Client: A phenylalanine on one of the target's strands sits in the middle of this site. The target is the C-terminal domain-containing protein of the bacterial bifunctional deaminase-reductase family, and the binder is a 64-residue minibinder.

Target: MTSAQFYGAASLDGFIATPDHDLGWLLQFGDIEGSSYPAFIRDVGALAMGSHTYEWMLKHAIDAGQPWPYAQPTWVFSSRTLRGIAGADVRFVRGDVRPVHQAMVQAAAGRNVWIVGGGELAGQFYDAGLLDELIVQIAPVTLGAGTPLLPRRIAQPALRLTSVTTLGGLFAELRYAVPRP

Starting binder: MRKYKLISKKYDEKTKIFSIKLYDEDGSFTIEGFVDSKEDYEEFKEWLEELAEDIPELKEVLKQ

In silico complex, binder last:
Amino acid sequence: MTSAQFYGAASLDGFIATPDHDLGWLLQFGDIEGSSYPAFIRDVGALAMGSHTYEWMLKHAIDAGQPWPYAQPTWVFSSRTLRGIAGADVRFVRGDVRPVHQAMVQAAAGRNVWIVGGGELAGQFYDAGLLDELIVQIAPVTLGAGTPLLPRRIAQPALRLTSVTTLGGLFAELRYAVPRP
Amino acid sequence: MRKYKLISKKYDEKTKIFSIKLYDEDGSFTIEGFVDSKEDYEEFKEWLEELAEDIPELKEVLKQ
């Protein structure tokens, strides 16, 4: 069964980015021993991301000369920033996540679909009943402010904790099953 | 100034997805809209009209 997964890092106090969208707080740790990412990405067949995530990748990876890192088709929810990337399968969309989720599941051919971010896009998948898992690596920092991990109230019913793992003695990886809204 | 080339346009009746594939100097990309009604089509057309301000090659798609 294909699972829709929101997978990524957050600060201990629940932010995925600083107000100025800097990731130095996260990148200082480099590659973390025991990361779940290699196994995670092997089982992912399609990606979705919002415009801020895509623009961040353009500015900080592509314009810095790094290749596009994903072999999978990627749906980008962006009304305005429509720029191709060598070697990438990027599909620009606007509006309702439901038909996009259906296209992602079809393309994934039995693998999972990854909502890369941000939290607002993952929230839209949640609102539609299309977010199955939250997998968050809690970095050993607090940011005090910034972009919240998941700007939705999911309290009754609550998330169901399915796994807790330490990564390299530095991060706590938490896995949750996400209830329907 | 970016230059674009329209590669293809396709409507998949099974998925109801209208796909427009373009090429720019950096690579190809696709613009997709879910179109299952006249309202869906008009919304997608409006978006393409907005995009045509920056991607004039889309005007050919809008003529159809």
């Amino acid at each position: 069964m294909t699972s829709a997964q929101f997978y990524g890092a957050a600060s201990l106090d629940g932010f995925i980015a600083t107000p100025d969208h800097d990731l130095g707080w996260l990148l200082q740790f480099g590659d973390i021993e025991g990361s779940s990412y290699p196994a995670f990405i092997r089982d992912v067949g399609a990606l979705a991301m919002g415009s801020h995530t895509y623009e961040w990748m353009l500015k900080h990876a592509i314009d810095a000369g790094q290749p596009w890192p994903y072999a999978q088709p990627t749906w980008v929810f962006s009304s305005r920033t429509l720029r191709g990337i060598a070697g990438a399968d990027v599909r620009f969309v606007r509006g309702d996540v439901r038909p996009v989720h259906q296209a992602m599941v079809q393309a994934a051919a039995g693998r999972n679909v990854w909502i890369v971010g941000g939290g607002e896009l993952a929230g839209q998948f949640y609102d539609a009943g299309l977010l199955d898992e939250l997998i968050v690596q809690i970095a050993p920092v607090t940011l005090g402010a910034g972009t919240p991990l998941l700007p939705r109230r999911i309290a009754q019913p609550a998330l169901r904790l399915t796994s807790v793992t330490t990564l390299g003695g530095l991060f706590a990886e938490l896995r949750y099953a996400v209830p329907r809204p | 100034m970016r230059k674009y080339k329209l590669i293809s346009k396709k409507y998949d009746e099974k998925t109801k997805i209208f796909s427009i594939k373009l090429y720019d100097e950096d690579g190809s990309f696709t613009i997709e809209g879910f179109v299952d009604s006249k309202e869906d089509y008009e919304e997608f057309k409006e978006w393409l009209e907005e995009l045509a301000e920056d991607i004039p090659e889309l005007k050919e798609v809008l003529k159809q």

Consultant: That is target Phe92, whose strand pairs with the binder's third strand. Residues numbered 75 and above here are the target's, and lower ones are the binder's. All structures and binding effects are model predictions, not measurements.

Client: Binder Phe29, on that third strand, rests against target Gly84 and Phe92. Is Phe29Trp an improvement or a regression over the reference, our best design so far?

Consultant: A predicted regression. Tryptophan keeps those contacts and adds Thr81 and Val90, but may be too bulky to sit comfortably.

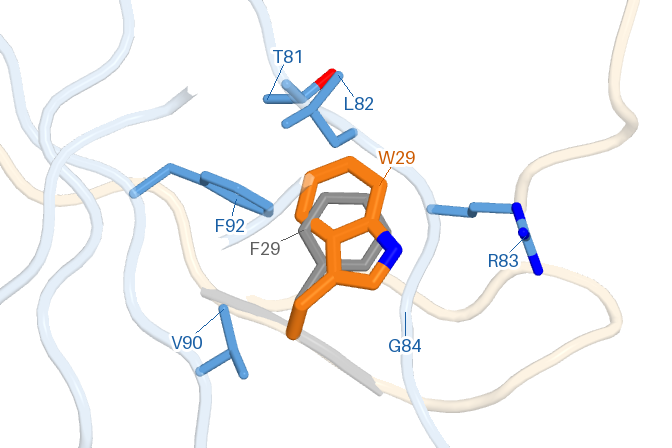
Phe29Trp near Gly84 and Phe92, with the old side chain gray, the new one orange and target residues blue. Dashes in these pictures mark polar contacts in a single prediction; only those that persist from model to model count as bonds in the text.

Client: Neighbouring Ile31 only grazes target Phe92. If I drop Ile31Ala from the panel, do I miss a better binder?

Consultant: No, predicted binding falls sharply, and the mutant has no reliable placement. Isoleucine may support the strand more than its light contact suggests.

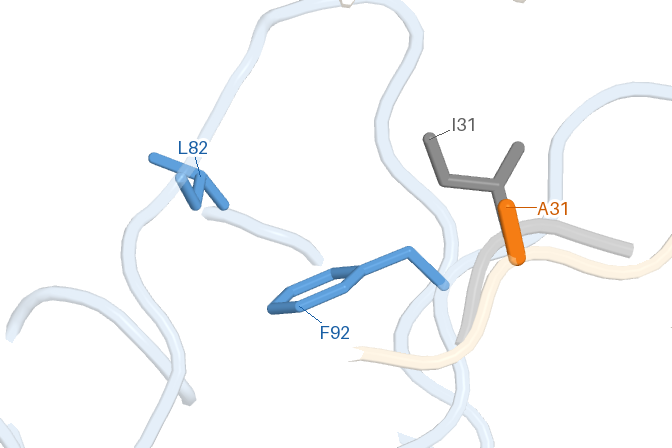
Ile31Ala with target Leu82 and Phe92.

Client: What's the verdict on Phe29Leu+Glu32Ala? Binder Glu32 hydrogen-bonds to target Trp75, lies against Arg91 and pairs backbones with Phe92.

Consultant: Very unfavourable in the model. Leucine keeps phenylalanine's partners and binder Thr15 gains Ala103, but alanine retains only the backbone pairing. Losing the glutamate's contacts may hurt, though neither substitution is isolated.

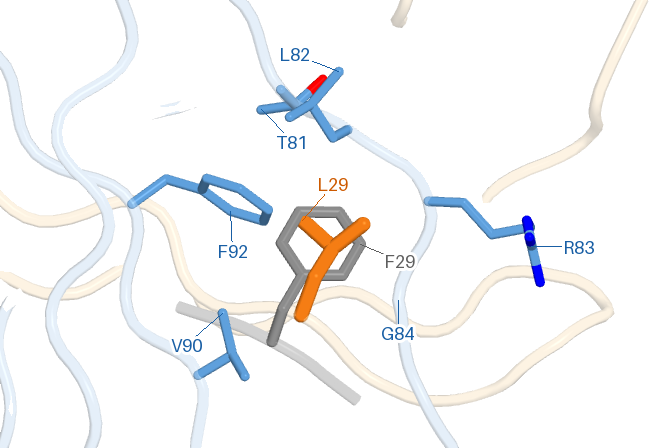
Phe29Leu beside target Leu82, Gly84 and Phe92.

Client: Trp47, on the binder's helix, hydrogen-bonds to target Ser79's backbone and touches Ser79, Val93 and Arg94. Does Trp47Tyr improve on the reference?

Consultant: It is predicted to perform on par. Tyrosine keeps Val93 and Arg94 and bonds to Ser78's backbone instead, while binder Asp54 bonds to Thr81. Either aromatic donor seems to serve.

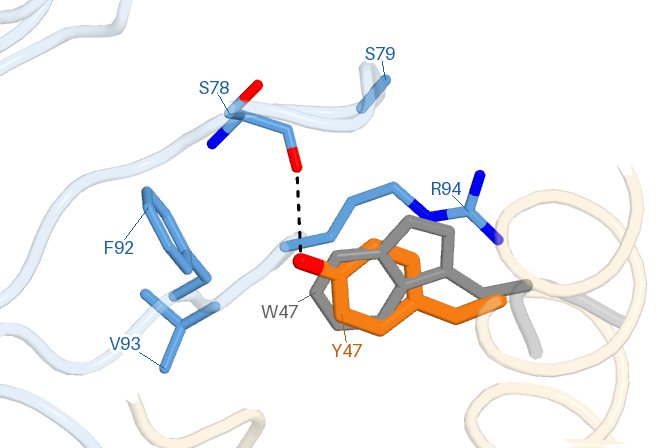
Trp47Tyr with target Ser78, Ser79, Val93 and Arg94.

Client: Ser28, on the pairing strand, brushes target Gly84, Ile85 and Ala88. Would skipping Ser28Ala cost me a better binder?

Consultant: No, expect similar binding. Alanine makes the same faint contacts, so the hydroxyl appears dispensable.

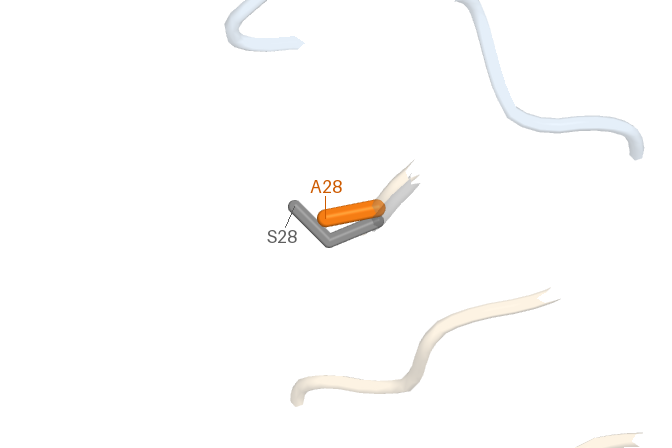
Ser28Ala, with no target residue close enough to draw.

Client: And the verdict on Tyr4Trp+Asp26Met? Both are in binder loops: Tyr4 has no lasting target contact, and Asp26 pairs backbones with Ala86.

Consultant: Unfavourable, with weaker predicted binding. The pairing survives, tryptophan grazes Leu82 and binder Phe29 gains Arg83. These contacts don't explain the decline.

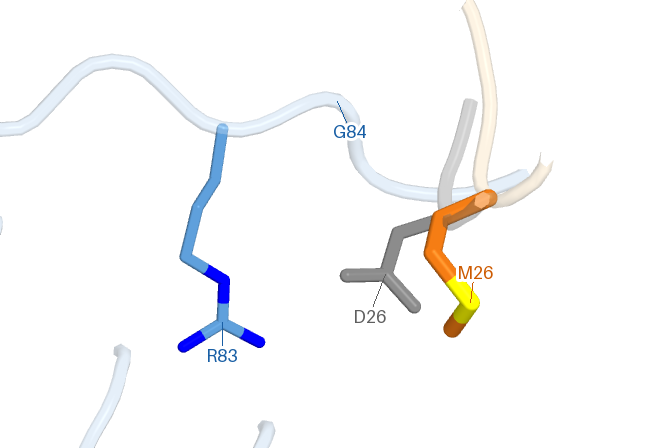
Asp26Met near target Arg83 and Gly84.

Client: Binder loop residue Arg2 leans on target Arg83, while helical Glu53 has no steady partner. Is Arg2Asp+Glu53His a step up or down?

Consultant: Neither, by prediction. The new residues make no steady target contact, and binder Asp24 loses its bond to Gly84's backbone. That bond and the arginine contact both seem expendable.

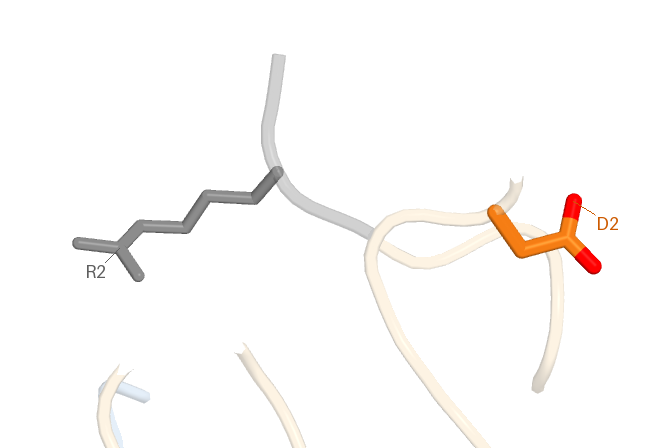
Arg2Asp, with the old binder laid onto the new pose and no target residue near enough to draw.

Client: Gly27, early in the pairing strand, skims target Gly84, Ile85 and Ala86. Would I regret dropping Gly27Ser?

Consultant: No, modelled binding is far weaker. Serine presses on Ile85 and Ala86, and the Asp24–Gly84 and Asp26–Ala86 hydrogen bonds disappear. Even a small side chain probably pushes the binder's turn off this loop.

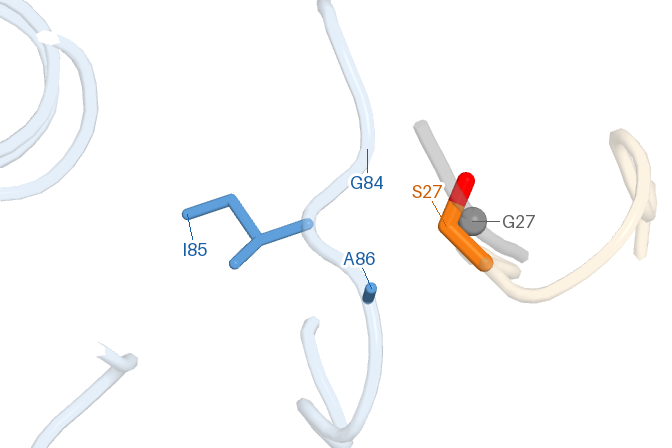
Gly27Ser against target Gly84, Ile85 and Ala86.

Client: Back to Ile31 and its light touch on Phe92. What's the verdict on Ile31Thr?

Consultant: Strongly unfavourable, with no dependable predicted pose. Threonine keeps the branching but is smaller and polar, so hydrophobic bulk probably matters.

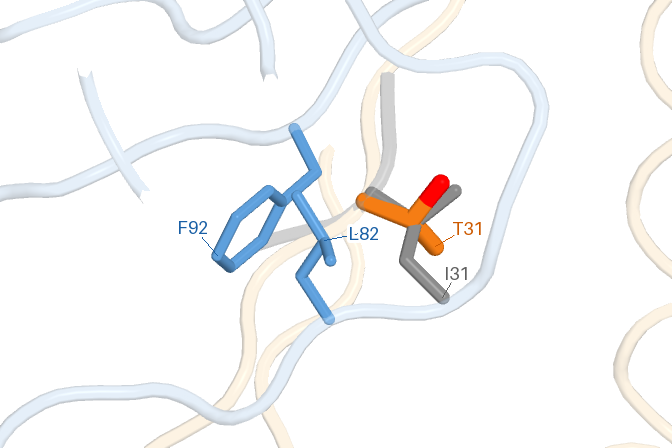
Ile31Thr with target Leu82 and Phe92.

Client: Glu32Lys+Asp54Asn changes Trp75's partner and a helix residue with no steady target contact. Improvement or regression?

Consultant: A large predicted regression, and the model cannot place the mutant with confidence. Lysine beside target Arg91 could be repelled, though Asp54Asn may contribute.

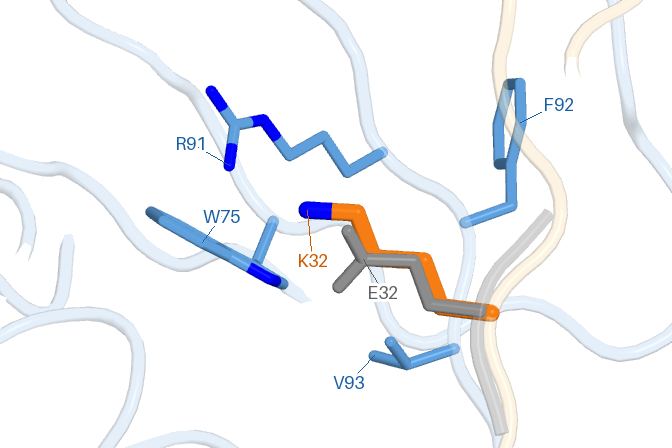
Glu32Lys laid onto the earlier pose, with target Trp75, Arg91, Phe92 and Val93.

Client: Phe29Tyr adds a hydroxyl to the ring lying on Gly84 and Phe92. Do I miss anything by dropping it?

Consultant: No, predicted binding declines. Tyrosine bonds to Leu82's backbone and adds packing on Leu82 and Arg83, while binder Lys14, Thr15 and Asp54 gain Gln102, Ala103 and Thr81 respectively. But the Asp24–Gly84 bond and binder Thr30's backbone pairing with Val90 go, suggesting that accommodating the hydroxyl disturbs the strand.

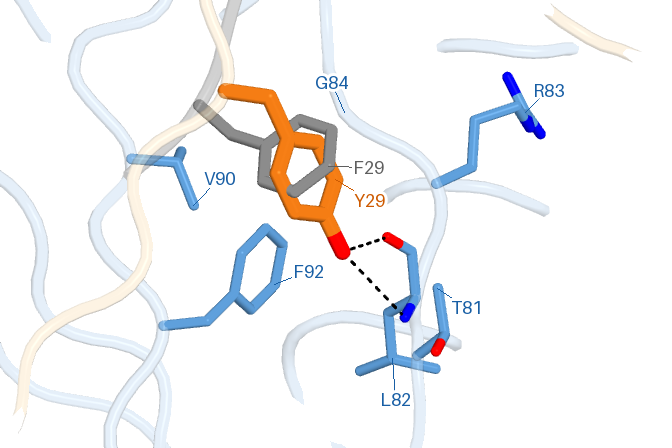
Phe29Tyr among target Leu82, Arg83, Gly84 and Phe92.

Client: What about Phe29Val at the same spot?

Consultant: Unfavourable in the model. Valine touches only Phe92, and the Thr30–Val90 pairing is lost. It is probably too short to fill the space.

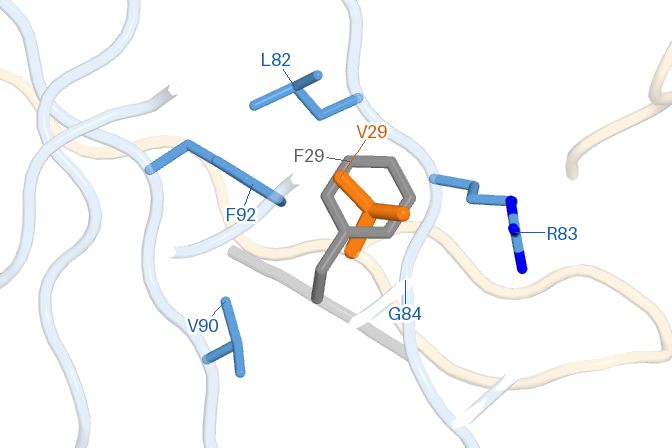
Phe29Val near target Gly84, Val90 and Phe92.

Client: Is Phe29Gln, again replacing that ring, better or worse than the reference?

Consultant: Far worse by prediction, with no trustworthy pose. A polar amide presumably suits this largely hydrophobic patch poorly.

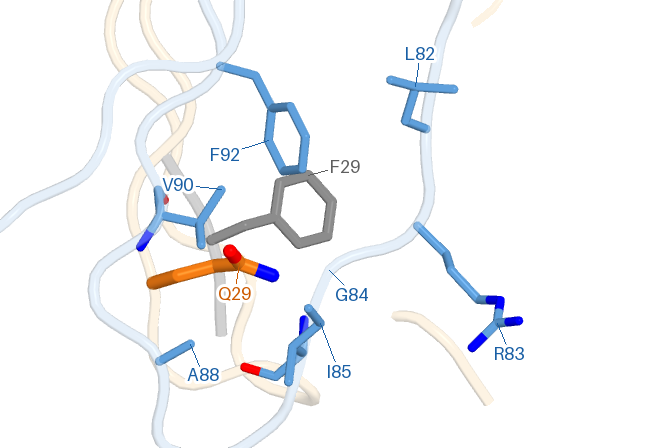
Phe29Gln with target Leu82, Gly84, Val90 and Phe92.

Client: Glu32Thr+Trp47Tyr alters both the contact with Trp75 and Arg91 and the one with Ser79, Val93 and Arg94. Should it stay on the panel?

Consultant: No, expected binding drops steeply and the placement is uncertain. Trp47Tyr alone is neutral, which points to Glu32Thr, perhaps because threonine cannot reach Trp75 or complement Arg91's charge.

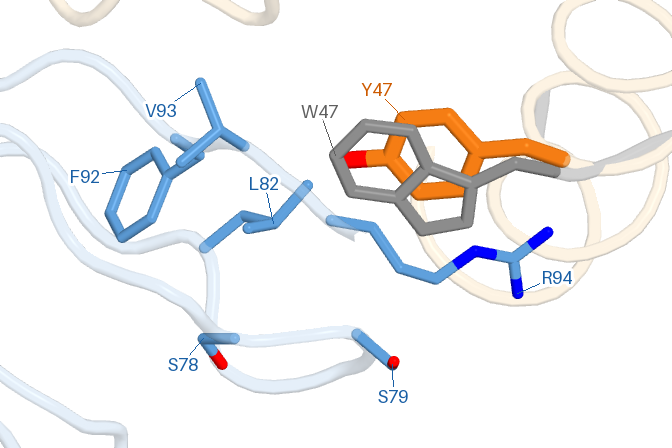
Trp47Tyr laid onto the earlier pose, with target Ser78, Ser79, Val93 and Arg94.

Client: What's the verdict on Ile31Met, replacing the isoleucine that grazes Phe92?

Consultant: Much weaker predicted binding. Methionine grazes Phe92 too, so contacts don't explain it. Alongside alanine and threonine, it suggests a need for branched shape and hydrophobic bulk together.

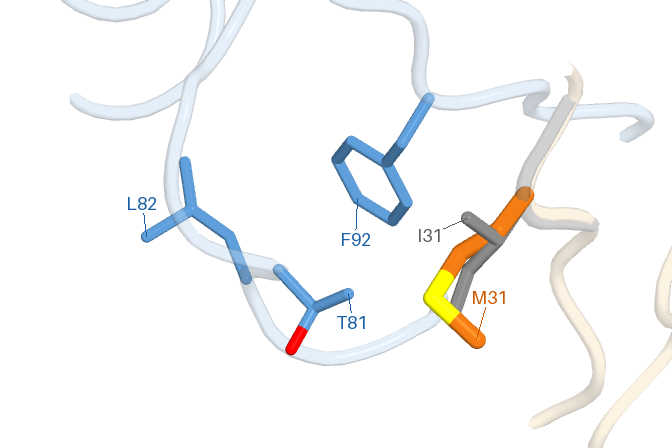
Ile31Met near target Thr81, Leu82 and Phe92.

Client: Binder loop residue Thr15 just brushes target Gln106. Thr30 pairs backbones with Val90 and Phe92 and lies against Arg91. Is Thr15Ile+Thr30Asp an improvement or a regression?

Consultant: A predicted improvement, and it becomes the reference. Isoleucine packs on Gln102, Ala103 and Gln106 of a target helix, and binder Asp12 gains a hydrogen bond to Gln106. Aspartate keeps threonine's contacts and may complement Arg91, though it sits near the like-charged Asp89. Better helix packing is a plausible cause, but neither substitution is isolated.

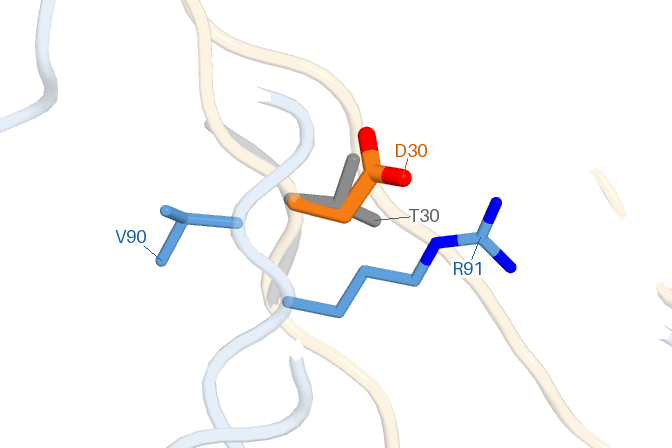
Thr30Asp beside target Val90 and Arg91.

Client: Tyr23, on the binder's second strand, has no lasting target contact. Would dropping Tyr23Glu mean missing a better binder?

Consultant: Yes, keep it: predicted binding improves, making this mutant the reference. Glutamate has no steady target partner either, so direct contacts don't explain the gain.

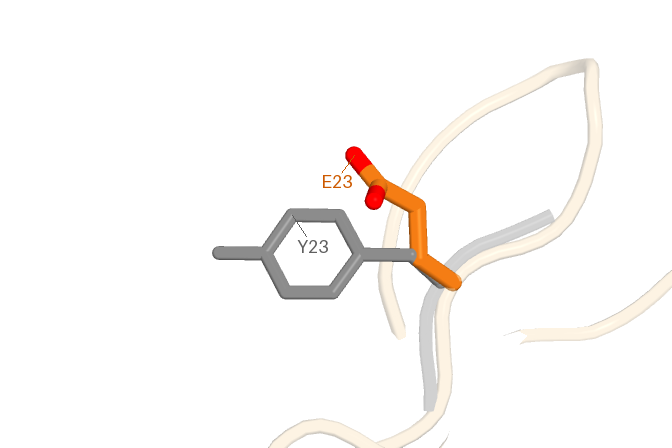
Tyr23Glu, with no target residue close enough to draw.

Client: What's the verdict on Glu25Pro+Glu32Val? Binder loop residue Glu25 has no steady target contact, and Glu32 still engages Trp75, Arg91 and Phe92.

Consultant: Unfavourable by prediction. Proline makes no steady contact. Valine keeps the backbone pairing and touches Val93, but gives up Trp75 and Arg91. Binder Leu51 and Ile55 gain Thr81, while the Asp12–Gln106, Ile15–Gln102 and Phe29–Leu82 contacts vanish. Losing glutamate at 32 may again be costly, though proline could also distort the turn.

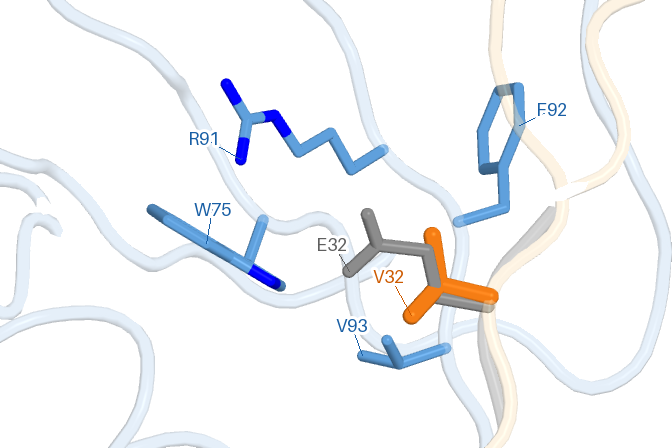
Glu32Val with target Trp75, Arg91, Phe92 and Val93.

Client: Which design is best overall?

Consultant: The one carrying Thr15Ile+Tyr23Glu+Thr30Asp. It is predicted to bind better than the start, with a confidently modelled interface.

Final binder: MRKYKLISKKYDEKIKIFSIKLEDEDGSFDIEGFVDSKEDYEEFKEWLEELAEDIPELKEVLKQ

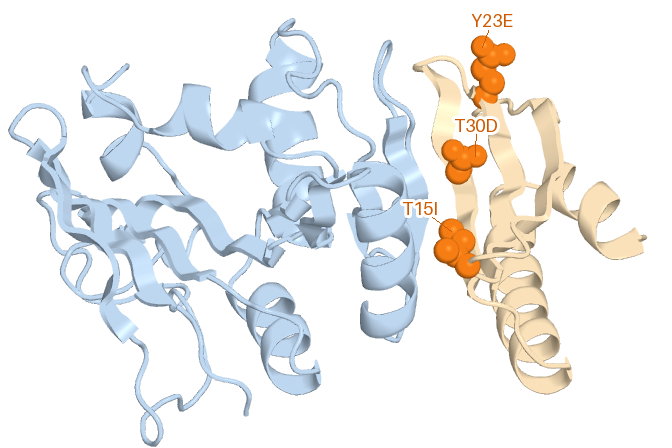
The final complex, with the target pale blue, the binder pale orange and side chains that differ from the start as orange spheres.

Client: So what does this target want from a binder?

Consultant: The predictions favor a strand paired with target Val90 and Phe92. Along it, they favor glycine at binder position 27 beside the Gly84–Ala86 loop, phenylalanine at 29 against Phe92, isoleucine at 31 by Leu82, and probably glutamate at 32 for Trp75 and Arg91. Position 47 takes tryptophan or tyrosine against Val93 and Arg94. Isoleucine at 15 on the target helix and aspartate at 30 are favored as a pair, and glutamate at 23 helps for unclear reasons.

Binder Phe34 on Pro99 and the Glu50–Arg94 salt bridge persist from the start, but are untested. The predictions argue against adding a side chain at 27, changing size or polarity at 29, replacing Ile31 or giving up Glu32, even when the change brings extra contacts.